# Fitting an antibody to a DNA repair methyltransferase

A tryptophan on one of the target's helices was the landmark of this binding site, set among many acidic side chains and a few arginines. The target was methylated-DNA--protein-cysteine methyltransferase from Actinomycetota, and the binder was an antibody Fv.

Target sequence: MVGEFLSRRFRTNWGEGRITIRDGRLVGVELPPLDAETGAEDRRTAGHRVSSDDIWALETWVEALESYFRGERLSWSEDEVPLHDLGVGRFEEAVYSALVLVPAATTVSYGELAAMAGHPRAARAVGNAMASNPVPIVIPCHRVIRADGTLGRYGRDPAWKERLLQHERRFAGKSRSSA

Starting design: VH: EVQLQQSGPELVQPGASVKISCKTSGYSFTLQSIHWVKQSHGKSLEWIGGIYTGSGRASYKQSFKDKATLTVDKSSSTAYMELNSLTSEDSAVYYCATPSGKYWGQGTLVTVSA VL: DILLTQSPAILSVSPGERVSFSCRASQSVDSYLHWFQQRINGSPRLLIEYASRSASGIPSRFSGSGSGTDFTLTINSVESEDIADYYCQQLVSEVPTFGSGTKLEIK

Backbone model:
Amino acid sequence: MVGEFLSRRFRTNWGEGRITIRDGRLVGVELPPLDAETGAEDRRTAGHRVSSDDIWALETWVEALESYFRGERLSWSEDEVPLHDLGVGRFEEAVYSALVLVPAATTVSYGELAAMAGHPRAARAVGNAMASNPVPIVIPCHRVIRADGTLGRYGRDPAWKERLLQHERRFAGKSRSSA
Amino acid sequence: EVQLQQSGPELVQPGASVKISCKTSGYSFTLQSIHWVKQSHGKSLEWIGGIYTGSGRASYKQSFKDKATLTVDKSSSTAYMELNSLTSEDSAVYYCATPSGKYWGQGTLVTVSA
Amino acid sequence: DILLTQSPAILSVSPGERVSFSCRASQSVDSYLHWFQQRINGSPRLLIEYASRSASGIPSRFSGSGSGTDFTLTINSVESEDIADYYCQQLVSEVPTFGSGTKLEIK
């Protein structure tokens, strides 16, 4: 059962997404477009207070996601990804831990990721873990493709997978002086 | 491993200013806020303010708004706190920390000589 | 502001004893309370977050309990390395505040 959540919108060239925080930690990311009701304002569970941890984390993650879409950052390190706070099983944690190591503008197949996670025969289960990812972009499920190079499924809007990959290629390929 | 390394101790005269640094390593500097905490000798800890390292926006406890100025330098992964118009009441150890106090700097002793 | 009162100011115990630290809030902070340890000349170290969740790497002898206004940190068998000051911190408002602290001494 859910505890207290706090959400806030972030801006992209393709509309507003939303991040969700619990106990100072990122627990959800939604890509644009948001449903009309939920895209209008921040949310919290009724009767719950907002903690200092949540306030600071919310703005930090909004800036991080907006920075991704500006090309100023394209990946997060394992220490920055709150896997244990997502309420997922051991298999999903292993898969996501391996996935966060895949660099921006690169891809792996479902089978390759399964092997990286220590479960080489579990490509179908990896696909299920990609579909269930509560924090897309931050856990980069868009970097997982079929072995034949086709994109495969991606949430409710398959255009986002190609869009995210093209975005990363654009900014990684520019040899940014931030290097 | 995340580390916060602060600048060394300062001995300063009343009325002067001091600038304390907090250099971070071990994760992306732009994905956090850096908070500053004062601890006077024999007293508890007091939050001064914090700064979003990505945007550079700072927020302060009301009593410190005219005393402290927080800044960041993204290129060196360093946060700074400047304390102005120092008095003996400003003598303390000052810490930088990440949110929730998960990581702390080693502290910087500021002594304002009488 | 929410005031956090810690009692007693000083605890003197022998190694191996069970000890409890009290933190009382002037108004409810729900479970938004952290516990910190500060050894002499050291930085604060997070022990317990959100009243009862142990921080990463914290020995199992440390535990926290309580909600609302009354909170307890417990060390079930004190070791010499536990000599330190202990602070509670509330996080229910944008400005976190700390308690007055309890010093743990070994007899």

All structures and outcomes here were computed from predicted interfaces, not measured. Numbering is sequential along each chain, with binder residues marked VH or VL and unmarked residues belonging to the target.

At the start, the target's Trp56 lay against VH Ser33, VH His35, VH Trp47, VH Tyr52 and VH Ser59. VL met the stretch from Arg49 to Ile55, along with Asp23 and Arg25.

1. Together, VH Gly50→Pro, VH Ser59→Asp and VL Tyr32→Trp seemed to hurt predicted binding badly. VH Gly50 had grazed Trp56, VH Ser59 had rested on it, and VL Tyr32 had leaned on Ser51. No reliable pose emerged, so crowding or charge beside Trp56 was only a possible cause.

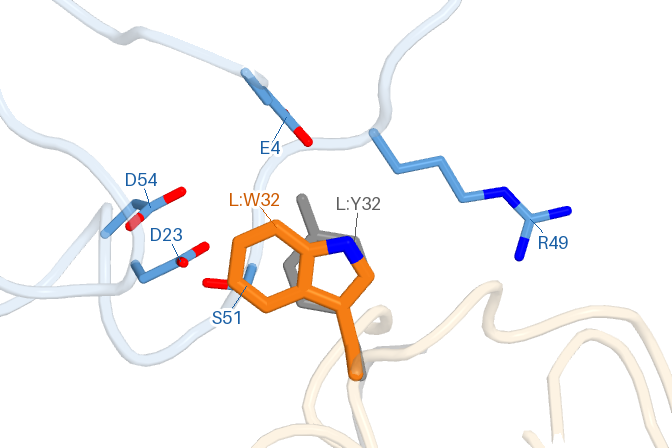
VL Tyr32→Trp overlaid on the earlier pose near Arg49 and Ser51, with the old side chain gray, the new one orange and target residues blue. Only one of the repeated predictions is pictured each time, with dashes for its possible hydrogen bonds; the discussion ignores those that don't recur across predictions.

2. The VL Tyr50→Phe variant was dropped, predicted to bind far worse. The tyrosine had packed against Asp23 and hydrogen-bonded to its backbone and to Asp53. Phenylalanine keeps the ring but lacks the hydroxyl, and this variant could not be placed confidently, suggesting that those hydrogen bonds mattered.

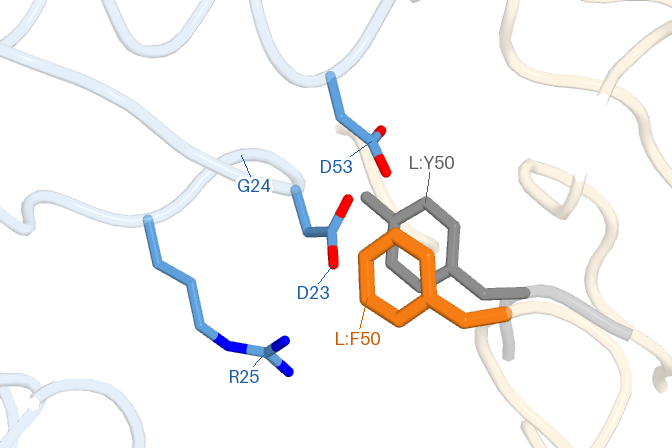
VL Tyr50→Phe overlaid on the earlier pose near Asp23 and Asp53.

3. Following VH His35→Tyr, the complex showed severely impaired modelled binding. The histidine had sat against Trp56. A larger ring probably did not fit there, though there was no dependable structure to confirm it.

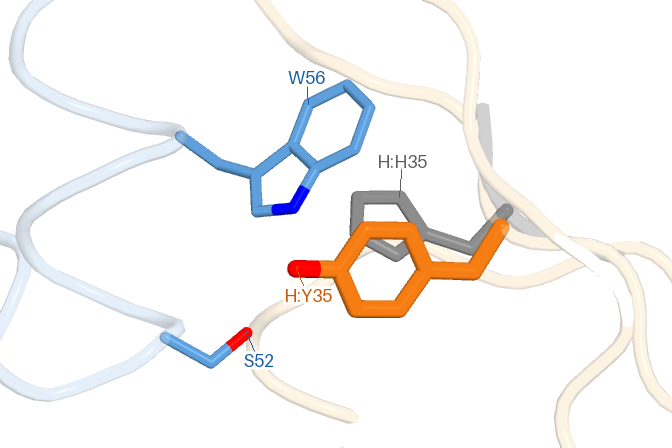
VH His35→Tyr overlaid on the earlier pose beside Ser52 and Trp56.

4. Combining VH Leu31→Pro, VH Tyr52→Arg and VL Leu91→Met appeared to weaken computed binding greatly. VH Leu31 had touched Trp61, Trp76 and Glu80, VH Tyr52 had contacted Trp56 and hydrogen-bonded to Glu59, and VL Leu91 had paired backbones with Ser52. Lost packing was a plausible cause, but the pose was uncertain and no single substitution could be blamed.

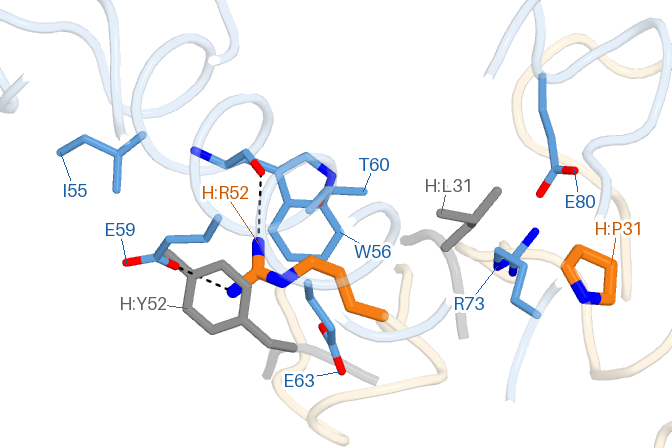
VH Tyr52→Arg and VH Leu31→Pro with Trp56, Glu59 and Glu80.

5. The VH Ser100→Tyr variant was a keeper, predicted to bind far better than the start. Serine in this CDR-H3 position had hydrogen-bonded to Asp53. Tyrosine reached further, packing against Gly24, Asp53 and Asp54 and hydrogen-bonding with the aspartates, which likely suited this acidic patch. Elsewhere, VH Arg57 gained a salt bridge to Glu63.

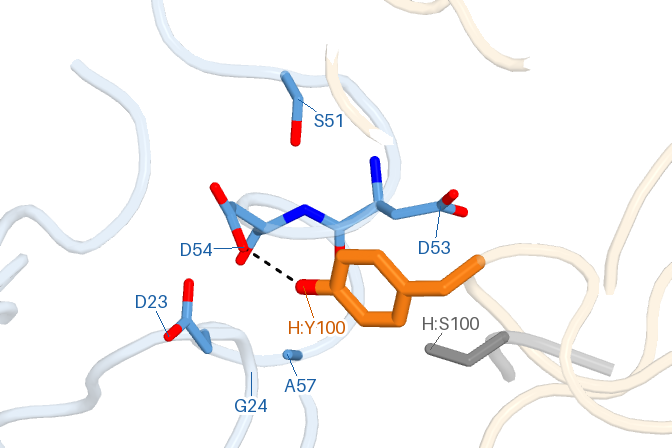
VH Ser100→Tyr with Gly24, Asp53 and Asp54.

6. After VH Leu31→Asn, VH Gln32→Lys and VH Tyr100→Ser, predicted binding fell far below that of the best design so far. VH Asn31 traded leucine's packing for contact with Ala64 and a hydrogen bond to Arg73, while VH Lys32, like the glutamine, only brushed Thr60. VH Ser100 still bonded to Asp53 but lacked the ring's broad contact. Reduced packing may have explained the decline.

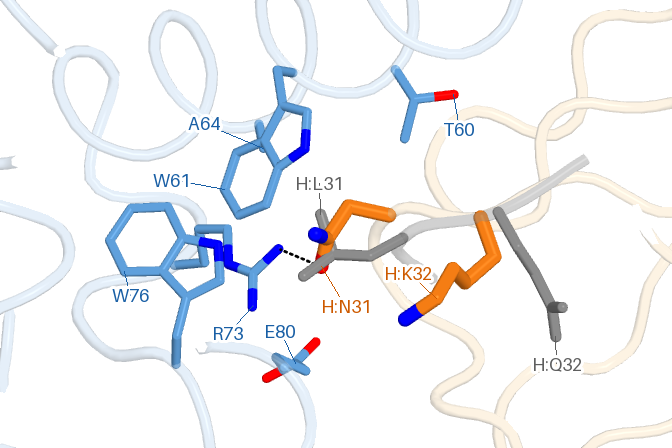
VH Leu31→Asn and VH Gln32→Lys with Thr60, Ala64 and Arg73.

7. The set VH Leu31→Asn, VH Pro99→Asn and VH Tyr100→Ser seemed to help modelled binding, and all three were carried forward. This time VH Asn31 stayed against Trp61 and Glu80 while hydrogen-bonding to Arg73 and Trp76. VH Asn99 kept proline's contact with Asp53 and added a hydrogen bond to that residue's backbone. VH Ser100 and VL His34 also bonded to Asp53, and this polar network may have made up for the missing ring. The variant differed from the previous one at both VH 32 and VH 99, so neither effect was isolated.

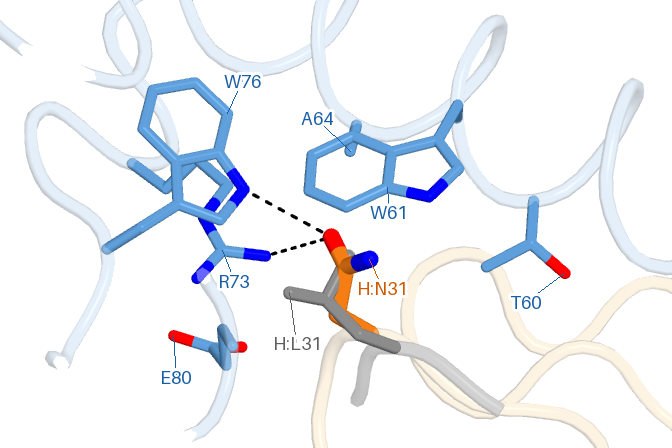
VH Leu31→Asn with Trp61, Arg73, Trp76 and Glu80.

8. The variant with VH Lys102→Arg, VL Leu91→Phe and VL Ser93→Asn brought no real predicted gain or loss and was set aside. VL Phe91 added packing against Ser51, and its backbone and that of VL Asn93 gained hydrogen bonding to Ser52. VH Arg102, like the lysine, left a positive charge near Arg25. Losses elsewhere, including VH Ser28's bonds to Asp79 and Glu80, may have offset the gains.

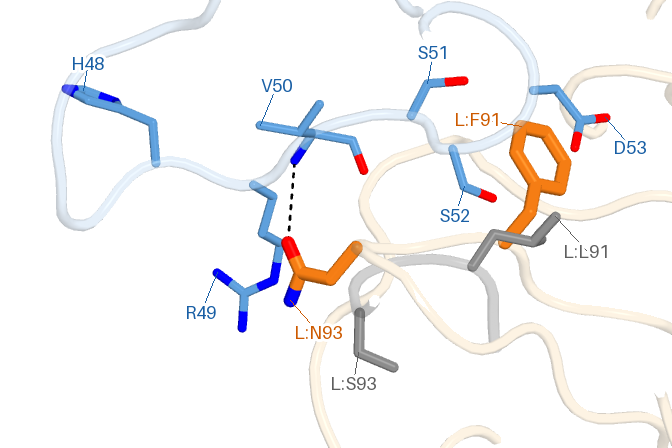
VL Leu91→Phe and VL Ser93→Asn with Ser51, Ser52 and Asp53.

9. Following VH Thr30→Glu, VH Gly50→His and VL Tyr50→Glu, computed binding was heavily impaired. VH Thr30 had skimmed Arg73 and Glu80, VH Gly50 had bordered Trp56, and VL Tyr50 had by now settled against Val2 and Ser51. Without a trustworthy pose, extra acid near an acidic surface and bulk beside Trp56 both remained suspects.

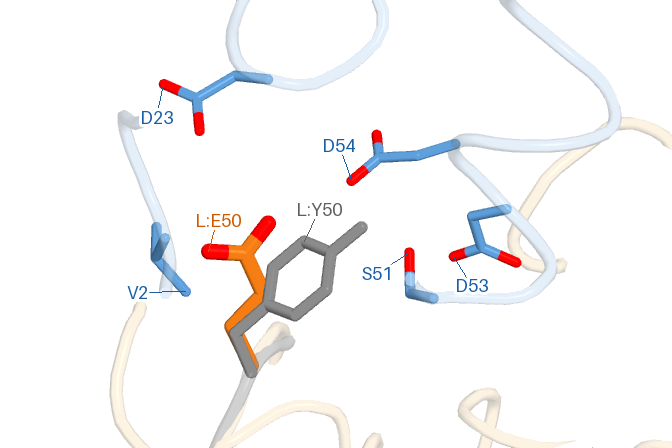
VL Tyr50→Glu overlaid on the earlier pose near Asp23, Asp53 and Asp54.

10. On its own, VL Leu91→Phe seemed not to matter for predicted binding and was not retained. It preserved leucine's contacts with Ser52 and Asp53 and again reached Ser51, while VH Ser28 again lost Asp79 and Glu80. The position apparently accepted either hydrophobic side chain.

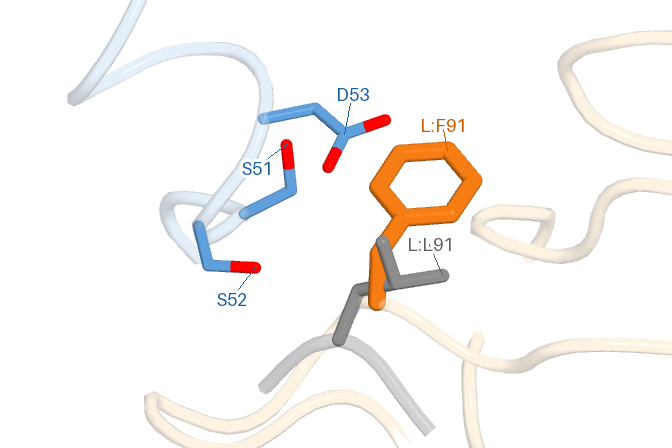
VL Leu91→Phe with Ser51, Ser52 and Asp53.

11. The variant with VH Ser33→Gly, VH Arg57→Met and VL Asp30→Tyr was discarded, expected to bind far worse. VH Ser33 had pressed on Trp56, VH Arg57 had formed salt bridges with Glu59 and Glu63, and VL Asp30 had paired with Arg49. Neutral replacements cannot make those bridges, a possible explanation that the unreliable pose left open.

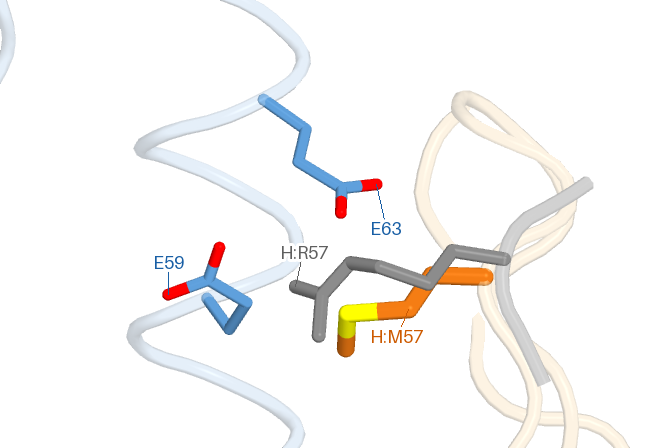
VH Arg57→Met overlaid on the earlier pose beside Glu59 and Glu63.

12. With VH Gln32→Lys, VL Ser31→Arg and VL Leu91→Phe, predicted binding improved, making this the best design so far. VH position 32 went from brushing Thr60 to a salt bridge with Glu80, despite the like charge of nearby Arg73. VL Arg31 formed a salt bridge with Asp23, where serine had made no lasting contact. VL Phe91 repeated its earlier contacts and had been neutral alone, so the new charge pairs were the likelier contributors.

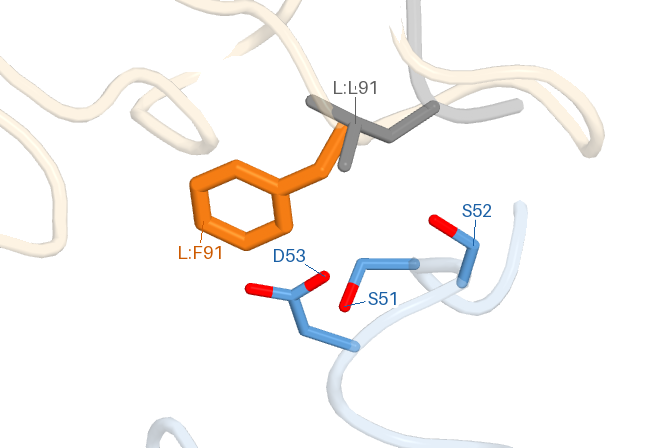
VL Leu91→Phe beside Ser51, Ser52 and Asp53.

13. VL Arg31→Gly appeared to hurt modelled binding sharply. The salt bridge to Asp23 vanished, and glycine offered no stable contact in return. This supported a role for the arginine, although glycine might also have loosened the loop.

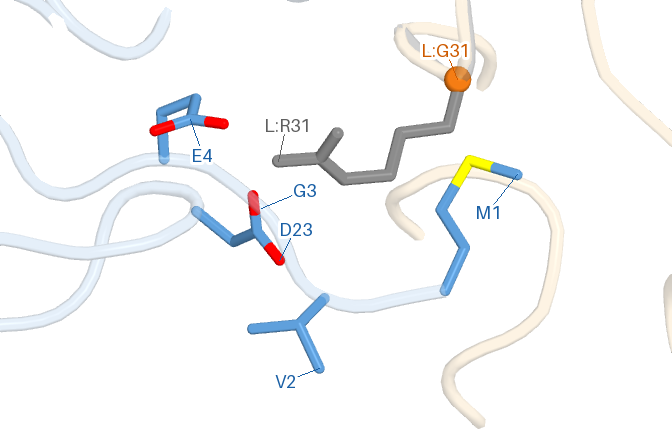
VL Arg31→Gly with Glu4 and Asp23.

14. The VH Gly50→Asp variant was rejected, predicted to bind far worse. Glycine had sat just within reach of Trp56, and its replacement gave no credible pose. Variants with proline or histidine here had fared similarly, but this one isolated the position, suggesting little room for a side chain.

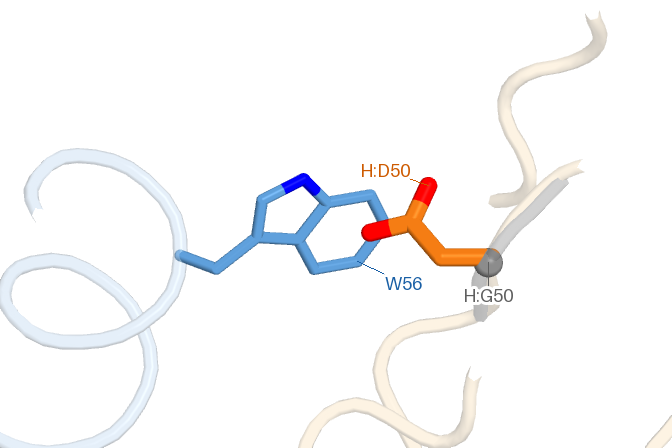
VH Gly50→Asp overlaid on the earlier pose beside Trp56.

The overall best was variant 12, which had a confidently modelled interface and was predicted to bind far better than the start. It carried VH Leu31→Asn, VH Gln32→Lys, VH Pro99→Asn, VL Ser31→Arg and VL Leu91→Phe.

Final design: VH: EVQLQQSGPELVQPGASVKISCKTSGYSFTNKSIHWVKQSHGKSLEWIGGIYTGSGRASYKQSFKDKATLTVDKSSSTAYMELNSLTSEDSAVYYCATNSGKYWGQGTLVTVSA VL: DILLTQSPAILSVSPGERVSFSCRASQSVDRYLHWFQQRINGSPRLLIEYASRSASGIPSRFSGSGSGTDFTLTINSVESEDIADYYCQQFVSEVPTFGSGTKLEIK

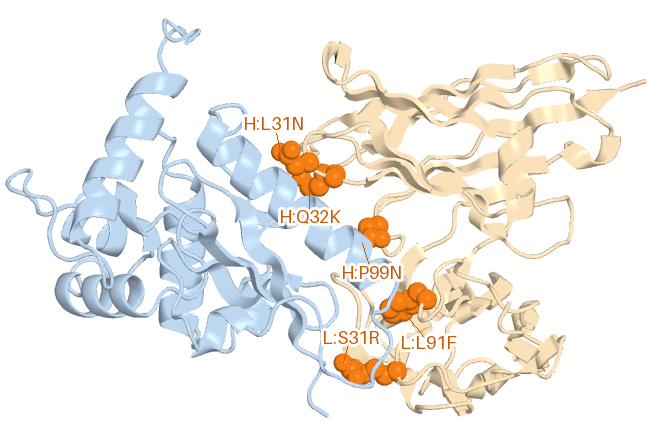
The whole final complex, with the target pale blue, the binder pale orange and side chains that differ from the start as orange spheres.

The predictions favored a close fit around Trp56, lined by VH Ser33, VH His35, VH Tyr52 and VH Ser59, with glycine at VH 50. Near Asp53 and Asp54 they favored hydrogen-bonding side chains: VL His34, VL Tyr50, and either VH Tyr100 or VH Asn99 with VH Ser100, the latter pair arriving alongside VH Asn31. The preferred design also set positive charges opposite target acids, with VL Arg31 at Asp23, VH Lys32 at Glu80 and VH Arg57 at Glu59. VL 91 held Ser52 through its backbone and tolerated leucine or phenylalanine. The clearest things to avoid, by these predictions, were added bulk or charge beside Trp56, removing the hydroxyl of VL Tyr50, and stripping away the arginine at VL 31.